# Editing a nanobody against a bacterial ATPase

A site that mixes oily side chains, exposed backbone and scattered charges poses an awkward chemical problem. A binder has to cover the nonpolar surface closely, yet any polar group it buries gives up water and needs a new partner. The target here, a bacterial ATPase or possibly one domain of it, offered such a site across its helices, strands and loops. The binder was a nanobody of 121 residues.

Every structure and binding effect described here was predicted by a model, and none is an experimental result.

Target sequence: MEKIYIIGDIHTVSVFRLSGVEGVVSTADNALSKLEEIIVKRDAGIVLMTNDLAADLQARIREINLSMPSPVVIEIPAIDDTGGFRKSAMNYISEALGISL

Starting nanobody: EVQLVESGGGLVQAGGSLRLSCAASGRTSSLGLMGWFRQAPGKERTFVARISGVGGATYYADSVKGRFTISRDNAKNTVYLQMNSLKPEDTAIYYCAAFQLLSGLKGRYYWGQGTQVTVSS

Backbone model:
């Protein structure tokens, strides 16, 4: 049984934590170190990462996704106060994985 | 439970083509990511290609980009790997993998038994 993690801003992570997803609050300055902490735990199946935090980490994300059976790092939009306000954590995860509900 | 069964492997000359299939059966309603990995003799299993469910976003290892194509038939819960311009270094056991989303927002990876691909020079 693998965990699904979310790395994002406090607003995004708070929504995911209420749904039972492991949440890691991060800023651009420490996003890499937070990602690496998850990798060494070896219990992640999927790591969701908001686009803004993933922007400077593309080389590492590619390396993880190409060299490891798990986890798979997937970019998602941060929860937007106007655009994504009403989406549930399940909706974000389903869209990221391409599961039709 | 989900079962993955690969087929389509075999012996082929360098420059040839093969098409692998991976059929998923069982409780398949929440399968998301599916993909292919390979393991050459004495080597670690390495990533080949991955495809998401609806929408079909694809991702490839550099060593196969341009030569291999992953595709998915969601109605059949089957993923395919079209392998063109095969090289001896593509010789490996090819494994299908799938990630299933479960309740509680957790998941499980499933692996097939593997299918042998041998490319002779």
């Amino acid at each position: 049984m693998e965990k699904i993690y979310i790395i994002g801003d406090i607003h995004t992570v708070s929504v995911f934590r209420l749904s039972g997803v492991e949440g890691v609050v991060s800023t651009a300055d420490n996003a890499l170190s937070k990602l690496e902490e998850i990798i060494v735990k070896r219990d992640a199946g999927i790591v969701l990462m908001t686009n803004d935090l993933a922007a400077d980490l593309q080389a590492r994300i590619r390396e993880i996704n190409l060299s490891m059976p798990s986890p798979v790092v997937i970019e998602i939009p941060a929860i937007d106060d106007t655009g994504g306000f009403r989406k549930s954590a399940m909706n974000y995860i389903s869209e990221a994985l391409g599961i039709s509900l | 439970e989900v079962q993955l069964v690969e087929s389509g492997g075999g012996l082929v000359q360098a420059g040839g083509s093969l098409r692998l299939s991976c059929a998923a059966s069982g409780r398949t309603s929440s399968l998301g990511l599916m993909g292919w990995f390979r393991q050459a003799p004495g080597k670690e299993r390495t990533f080949v290609a991955r495809i998401s469910g609806v929408g079909g976003a694809t991702y490839y290892a550099d060593s196969v980009k341009g030569r291999f194509t992953i595709s998915r038939d969601n109605a059949k819960n089957t993923v395919y790997l079209q392998m063109n311009s095969l090289k001896p270094e593509d010789t490996a056991i090819y494994y299908c993998a799938a990630f299933q989303l479960l309740s509680g927002l957790k998941g499980r990876y499933y692996w097939g038994q593997g299918t042998q691909v041998t490319v002779s020079s």

Residues are numbered sequentially along each chain, without an antibody numbering scheme. Each variant was made from the best design so far, called the reference, and compared with it. Of the nanobody's binding loops, CDR1 and CDR2 initially lay near target Val72 and Leu97, while CDR3 reached from the target's N-terminus to the helix bearing Met90 and Ile93.

## G107L

The CDR3 edit G107L came out behind in the prediction. Binder Gly107 had made a backbone-to-backbone hydrogen bond with target Glu2, and with leucine the model could not place the nanobody reliably. The surrounding loop, as it then stood, may have accommodated the added side chain poorly, but no contacts were available to check this.

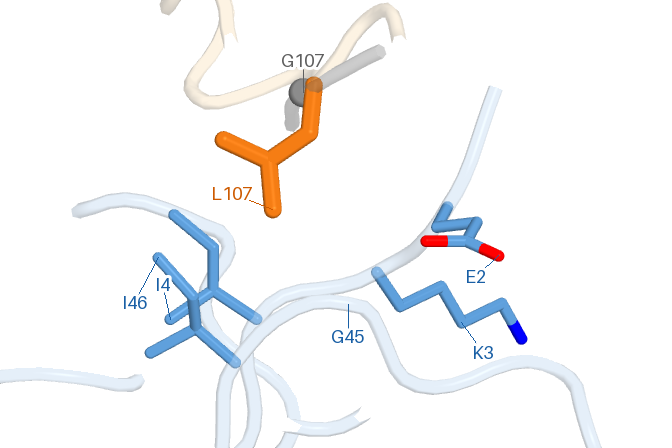
G107L is shown near target Glu2, Ile4 and Ile46, with the old side chain in gray, the new one in orange and target residues in blue. Only one of the repeated predictions is pictured each time, with dashes for its possible hydrogen bonds; some don't hold up in repeat predictions, and the text doesn't count them.

## Y109N

Y109N was predicted to weaken binding. Binder Tyr109 had rested against target Glu2, Gly45 and Ser70, with hydrogen bonds to Glu2 and the Gly45 backbone. The variant had no dependable pose. Asparagine can form hydrogen bonds too, but it probably lacked the reach to replace the ring, and no other edit compensated.

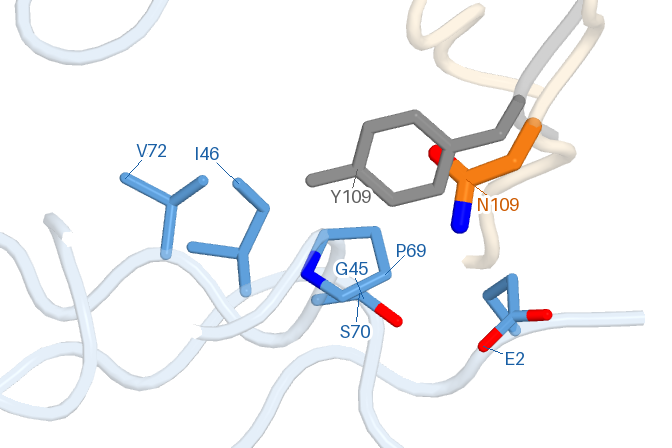
Y109N appears beside target Glu2, Gly45 and Ser70.

## G32Y + L33I + L101D + L102W

Together, G32Y + L33I + L101D + L102W fell far behind in the prediction, and the binding geometry became uncertain. In the reference, binder Gly32 had only grazed the target, Leu33 had touched target Val72 and Leu97, and Leu102 had met target Met1. Binder Leu101 had lain against target Met90, Ile93 and Ile99. Putting aspartate in that oily environment was a plausible cost, though the four edits could not be separated.

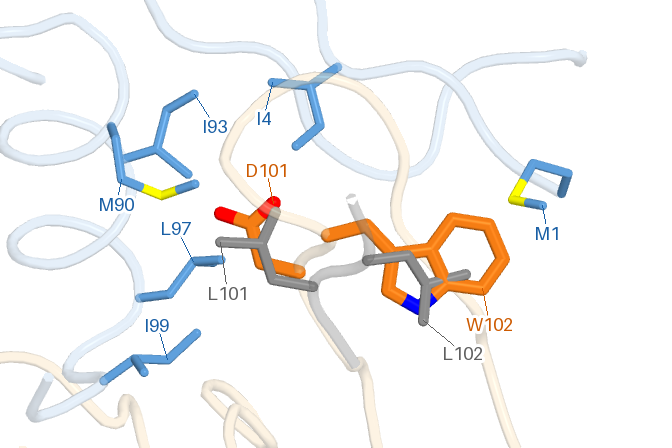
L102W and L101D are laid onto the earlier design's pose, near target Met1, Met90, Ile93 and Ile99.

## V54A + Y59H + L101H + G107V

The combination V54A + Y59H + L101H + G107V was predicted to weaken binding greatly. No trustworthy pose emerged. Alanine shortened binder Val54, which had touched target Gly98 and Ser100, while histidine brought polarity to the Leu101 patch and valine restricted the backbone at position 107. Any of these could have contributed. Binder Tyr59 had no persistent contact to lose.

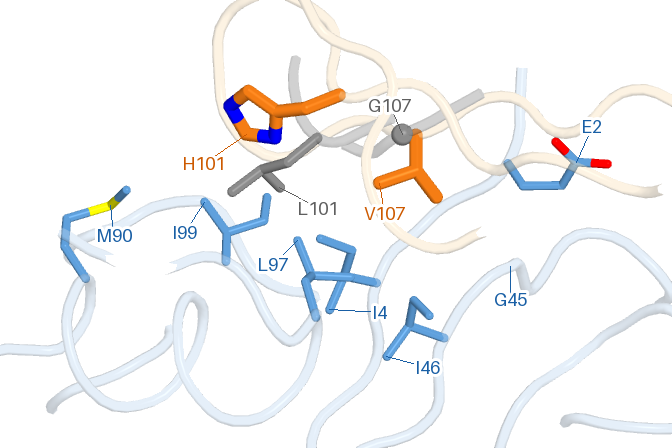
L101H and G107V are drawn with target Glu2, Ile4, Met90 and Ile99.

## L101W

On its own, L101W came out behind in the prediction. The leucine's contacts with target Met90, Ile93 and Ile99 gave way to an unresolved pose. Tryptophan is largely nonpolar, so the result suggested that shape mattered here as well: a broad, rigid ring may not fit where a compact leucine does.

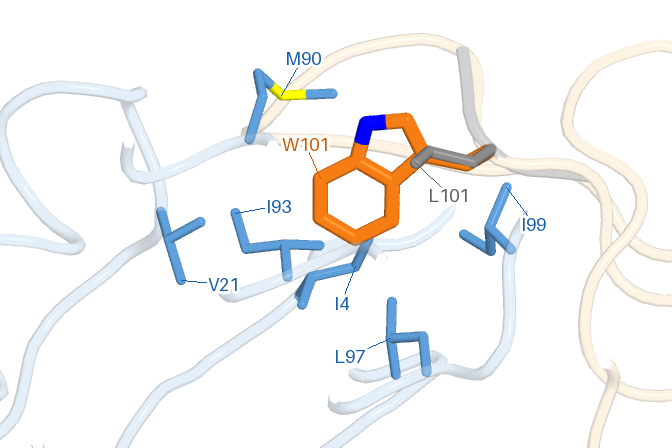
L101W is shown among target Met90, Ile93, Leu97 and Ile99.

## F99E

A large weakening of binding was predicted for F99E. Binder Phe99 had covered target Gly45, Ile46 and Leu97, and the glutamate variant found no reliable placement. The edit removed that cover and introduced a negative charge in the neighborhood of target Glu2. Repulsion and the cost of burying a carboxylate were both reasonable explanations.

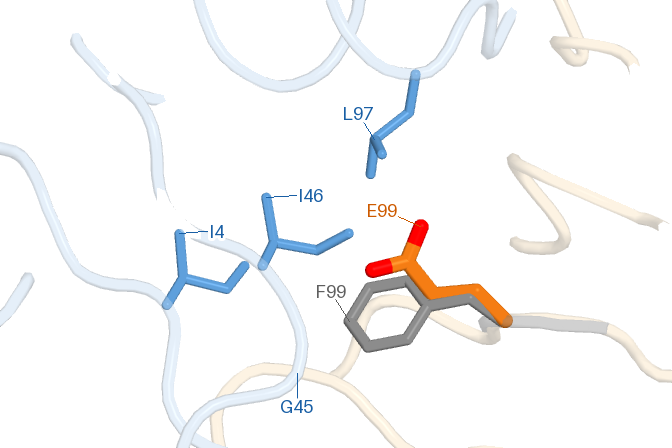
F99E is overlaid on the earlier design's pose beside target Gly45, Ile46 and Leu97.

## G53Y

The CDR2 edit G53Y came out about level in the prediction, so the reference stayed. Binder Gly53 had hydrogen-bonded to target Leu97 through the backbone, whereas tyrosine leaned on target Gly98. Binder Arg50 gained a hydrogen bond to the backbone of target Asn65, but binder Val54 lost its bond to Gly98 and Tyr109 stopped packing against target Glu2. Gains and losses apparently cancelled.

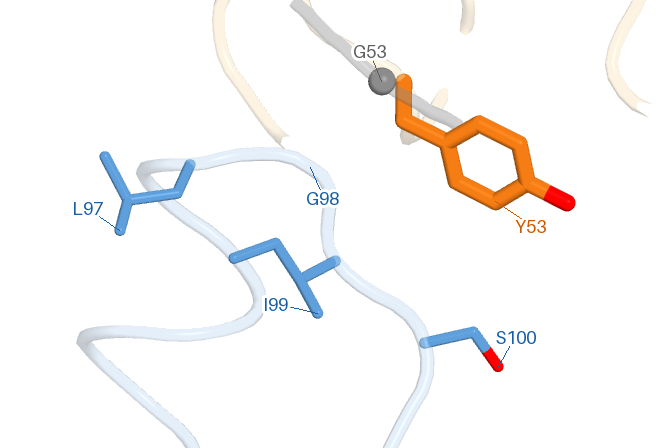
G53Y is seen next to target Leu97, Gly98, Ile99 and Ser100.

## L105Y

L105Y was predicted to strengthen binding and became the reference. Binder Tyr105 touched the same target residues as the leucine had: Ser19, Val21, Met90 and Ile93. Its ring may have covered this mostly nonpolar patch more fully, with a hydroxyl suited to a polar rim. Farther away, binder Arg50 gained a hydrogen bond to the backbone of target Asn65, so the benefit need not have been entirely local.

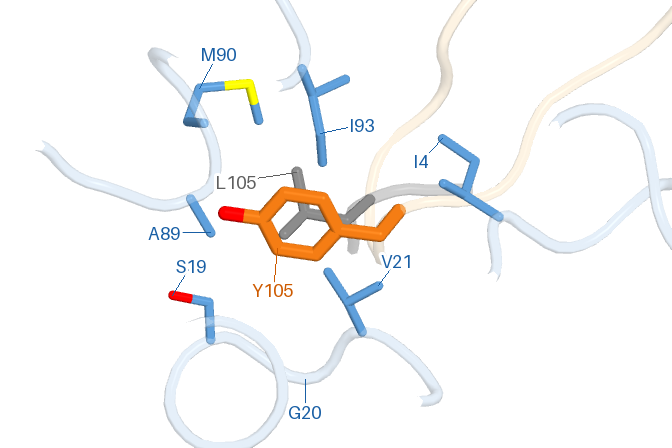
L105Y is drawn with target Ser19, Val21, Met90 and Ile93.

## L31G + L102H + Y105F + Y109T

With L31G + L102H + Y105F + Y109T, the design dropped far behind in the prediction. The model could not settle on a pose. Binder Leu31 had only brushed target Ile99, but the other edits altered established contacts: Leu102 with target Met1, Tyr105 with the Met90 patch, and Tyr109 with target Gly45 and Ser70. This variant therefore could not show whether the Tyr105 hydroxyl mattered.

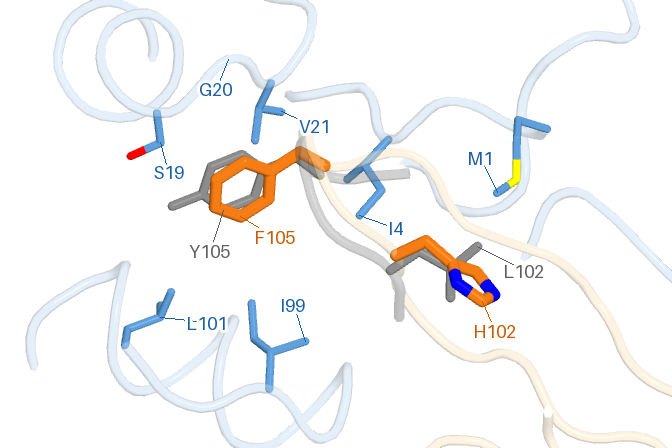
Y105F and L102H appear near target Met1, Ile4, Ser19 and Val21.

## L33N + Y59F + Y105W + G107H

L33N + Y59F + Y105W + G107H was predicted to weaken binding substantially. Binder Asn33 hydrogen-bonded to the target backbone from Ala96 to Gly98 but gave up the leucine's contact with Val72. Binder Trp105 kept target Met90 and Ile93 and reached Ile4, while leaving Ser19 and Val21. Binder His107 packed against target Glu2, Gly45 and Ile46 without the former backbone bond, and Phe59 made no lasting contact.

Elsewhere, binder Phe37 and Phe99 gained packing, but Arg50 let go of target Asn65 and Val72, and binder Val54 lost its bond to target Gly98. The new contacts seemingly did not repay those surrendered, although no single edit could be blamed.

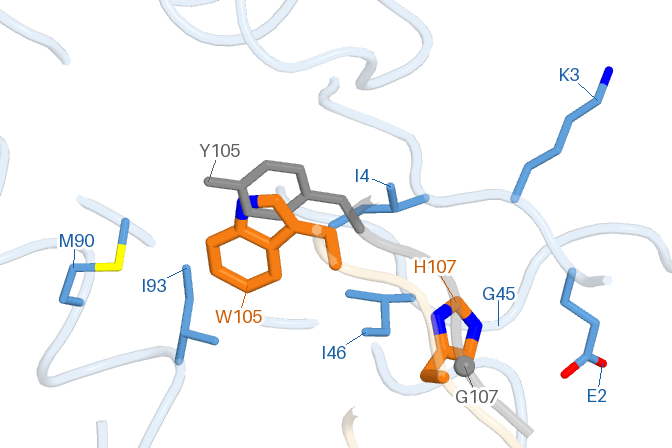
Y105W and G107H are shown with target Glu2, Ile4, Ile46, Met90 and Ile93.

## R50W

R50W, in CDR2, finished far behind in the prediction. Binder Arg50 had both packed against target Val72 and donated a hydrogen bond to the Asn65 backbone. With tryptophan, the complex was no longer well defined. A rigid ring probably could not imitate a long, flexible chain with a polar tip.

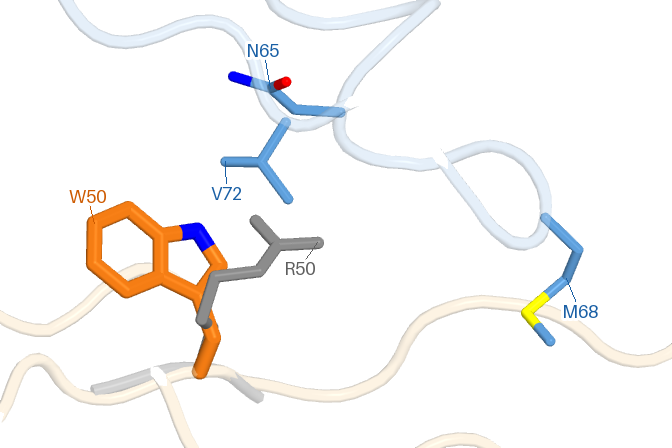
R50W is pictured beside target Asn65, Met68 and Val72.

## S52I

S52I came out ahead in the prediction and was carried forward. Binder Ser52 had scarcely reached target Leu97 and Gly98, whereas isoleucine met target Ile74, a natural nonpolar partner. The neighboring backbone bonds also shifted: binder Gly53 gained one with target Ala96, and Val54 exchanged target Gly98 for Glu95, which it also packed against. Either the added packing or the reseated loop could have explained the gain.

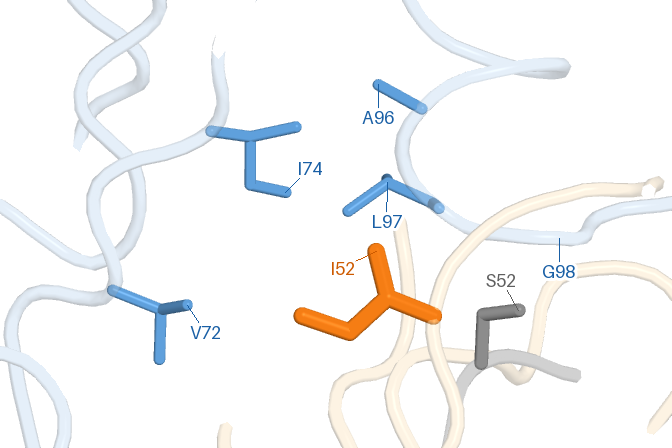
S52I is displayed among target Val72, Ile74, Ala96 and Leu97.

## G32A + F99K + G107L + Y109H

The set G32A + F99K + G107L + Y109H was predicted to strengthen binding greatly, and all four edits entered the reference. Binder Lys99 formed a salt bridge with target Glu2 and hydrogen bonds to Ser70 and the Pro69 backbone, keeping contact with Gly45. Binder Leu107 retained the backbone bond to target Glu2 and packed against Glu2, Ile4, Gly45 and Ile46. Binder Ala32 settled on target Leu97, while His109 made only glancing contact. Some contacts disappeared, including that of binder Ile52 with target Ile74.

G107L had been unfavorable alone, so its setting evidently mattered. One reading was that lysine took over the polar region held by Tyr109, while leucine covered Ile46 in place of Phe99. No variant isolated these contributions.

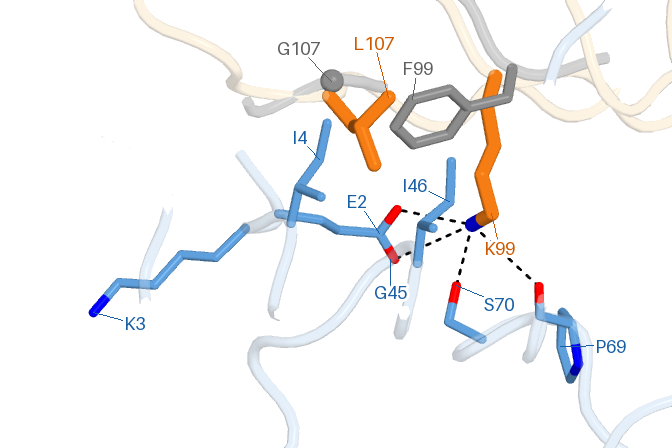
F99K and G107L are drawn with target Glu2, Ile4, Ile46, Pro69 and Ser70.

## R108K

R108K left predicted binding essentially unchanged and was not kept. Binder Arg108 had just skimmed target Met1, and lysine made no regular contact. Preserving the charge at such a peripheral position presumably disturbed little.

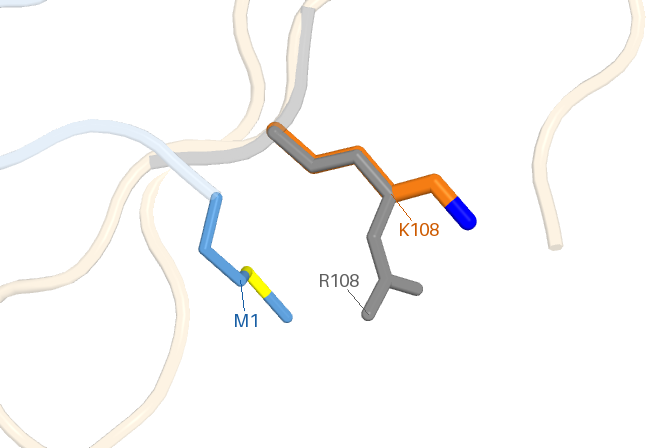
R108K is shown near target Met1.

## R50K

The edit R50K was predicted to weaken binding. In the reference, binder Arg50 hydrogen-bonded to the backbones of target Asn65 and Met68 and rested on Val72. Lysine bonded to and touched Asn65 but lost the other partners. Since the charge was unchanged, arginine's advantage probably lay in its longer reach and broad guanidinium group, which can serve several acceptors at once.

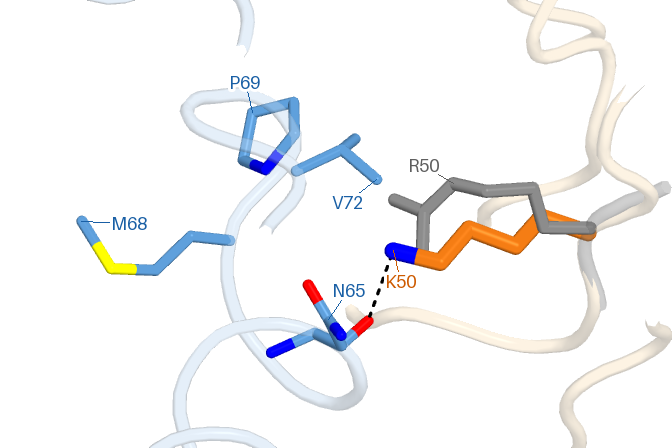
R50K appears with target Asn65, Met68, Pro69 and Val72.

## R50Q

R50Q came out far behind in the prediction. Binder Gln50 abandoned the arginine's partners to hydrogen-bond with and pack against target Arg62, and the whole pose shifted. Binder Leu33 moved from target Ile46 and Leu97 to Asn65, and binder Phe37 from target Met68 to Leu66. The shorter, neutral side chain apparently could not hold the original alignment.

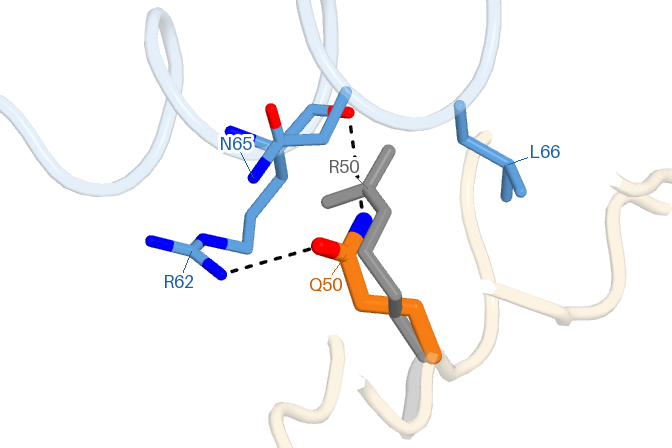
R50Q is shown near target Arg62, Asn65 and Leu66, with the old binder laid onto the new pose.

## The final design

The best design carried G32A + S52I + F99K + L105Y + G107L + Y109H. It came out far ahead of the starting nanobody in the prediction, with a confidently modelled interface.

Final nanobody: EVQLVESGGGLVQAGGSLRLSCAASGRTSSLALMGWFRQAPGKERTFVARIIGVGGATYYADSVKGRFTISRDNAKNTVYLQMNSLKPEDTAIYYCAAKQLLSGYKLRHYWGQGTQVTVSS

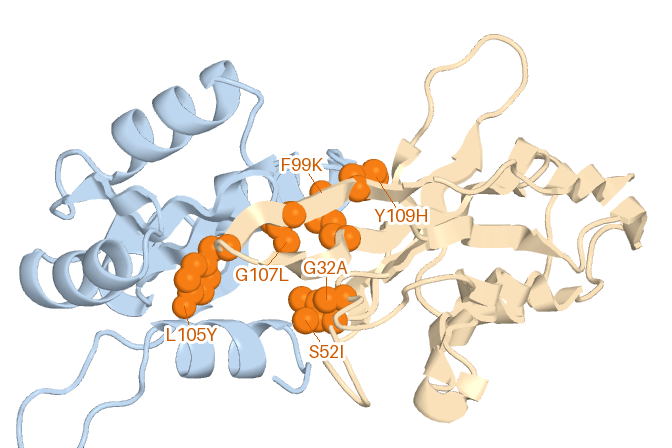
The whole final complex is shown with the target in pale blue, the binder in pale orange and the side chains that differ from the start as orange spheres.

## What this target wanted from a binder

The predictions favored well-fitted nonpolar cover over the helix bearing target Met90, with a compact leucine at binder position 101 and a tyrosine at 105 extending to target Ser19 and Val21. Near target Glu2, they favored Lys99 for charge pairing and Leu107 for packing, as a set with Ala32 and His109. At binder position 50, arginine surpassed every replacement tried, linking target backbone groups to the Val72 surface. Isoleucine at binder position 52 helped when introduced, although its direct contact did not persist.

Other contacts were retained without being tested singly. Binder Leu33 covered target Ile46, Val72 and Leu97, and binder Leu102 and Lys106 met target Met1. Framework Phe37, Phe47 and Trp111 lay along target Leu66 to Pro69, and binder Asp62 paired with target Arg62. The backbones of binder Gly53 and Val54 bonded to target Leu97 and Gly98.

The predictions argued against an acid at binder position 99, a bulky ring at 101 and, less certainly, polar residues there. They also disfavored replacing Arg50, or making G107L or Y109N alone in the starting loop. Overall, they favored side chains whose shape and charge suited both the target and their neighbors in the binder.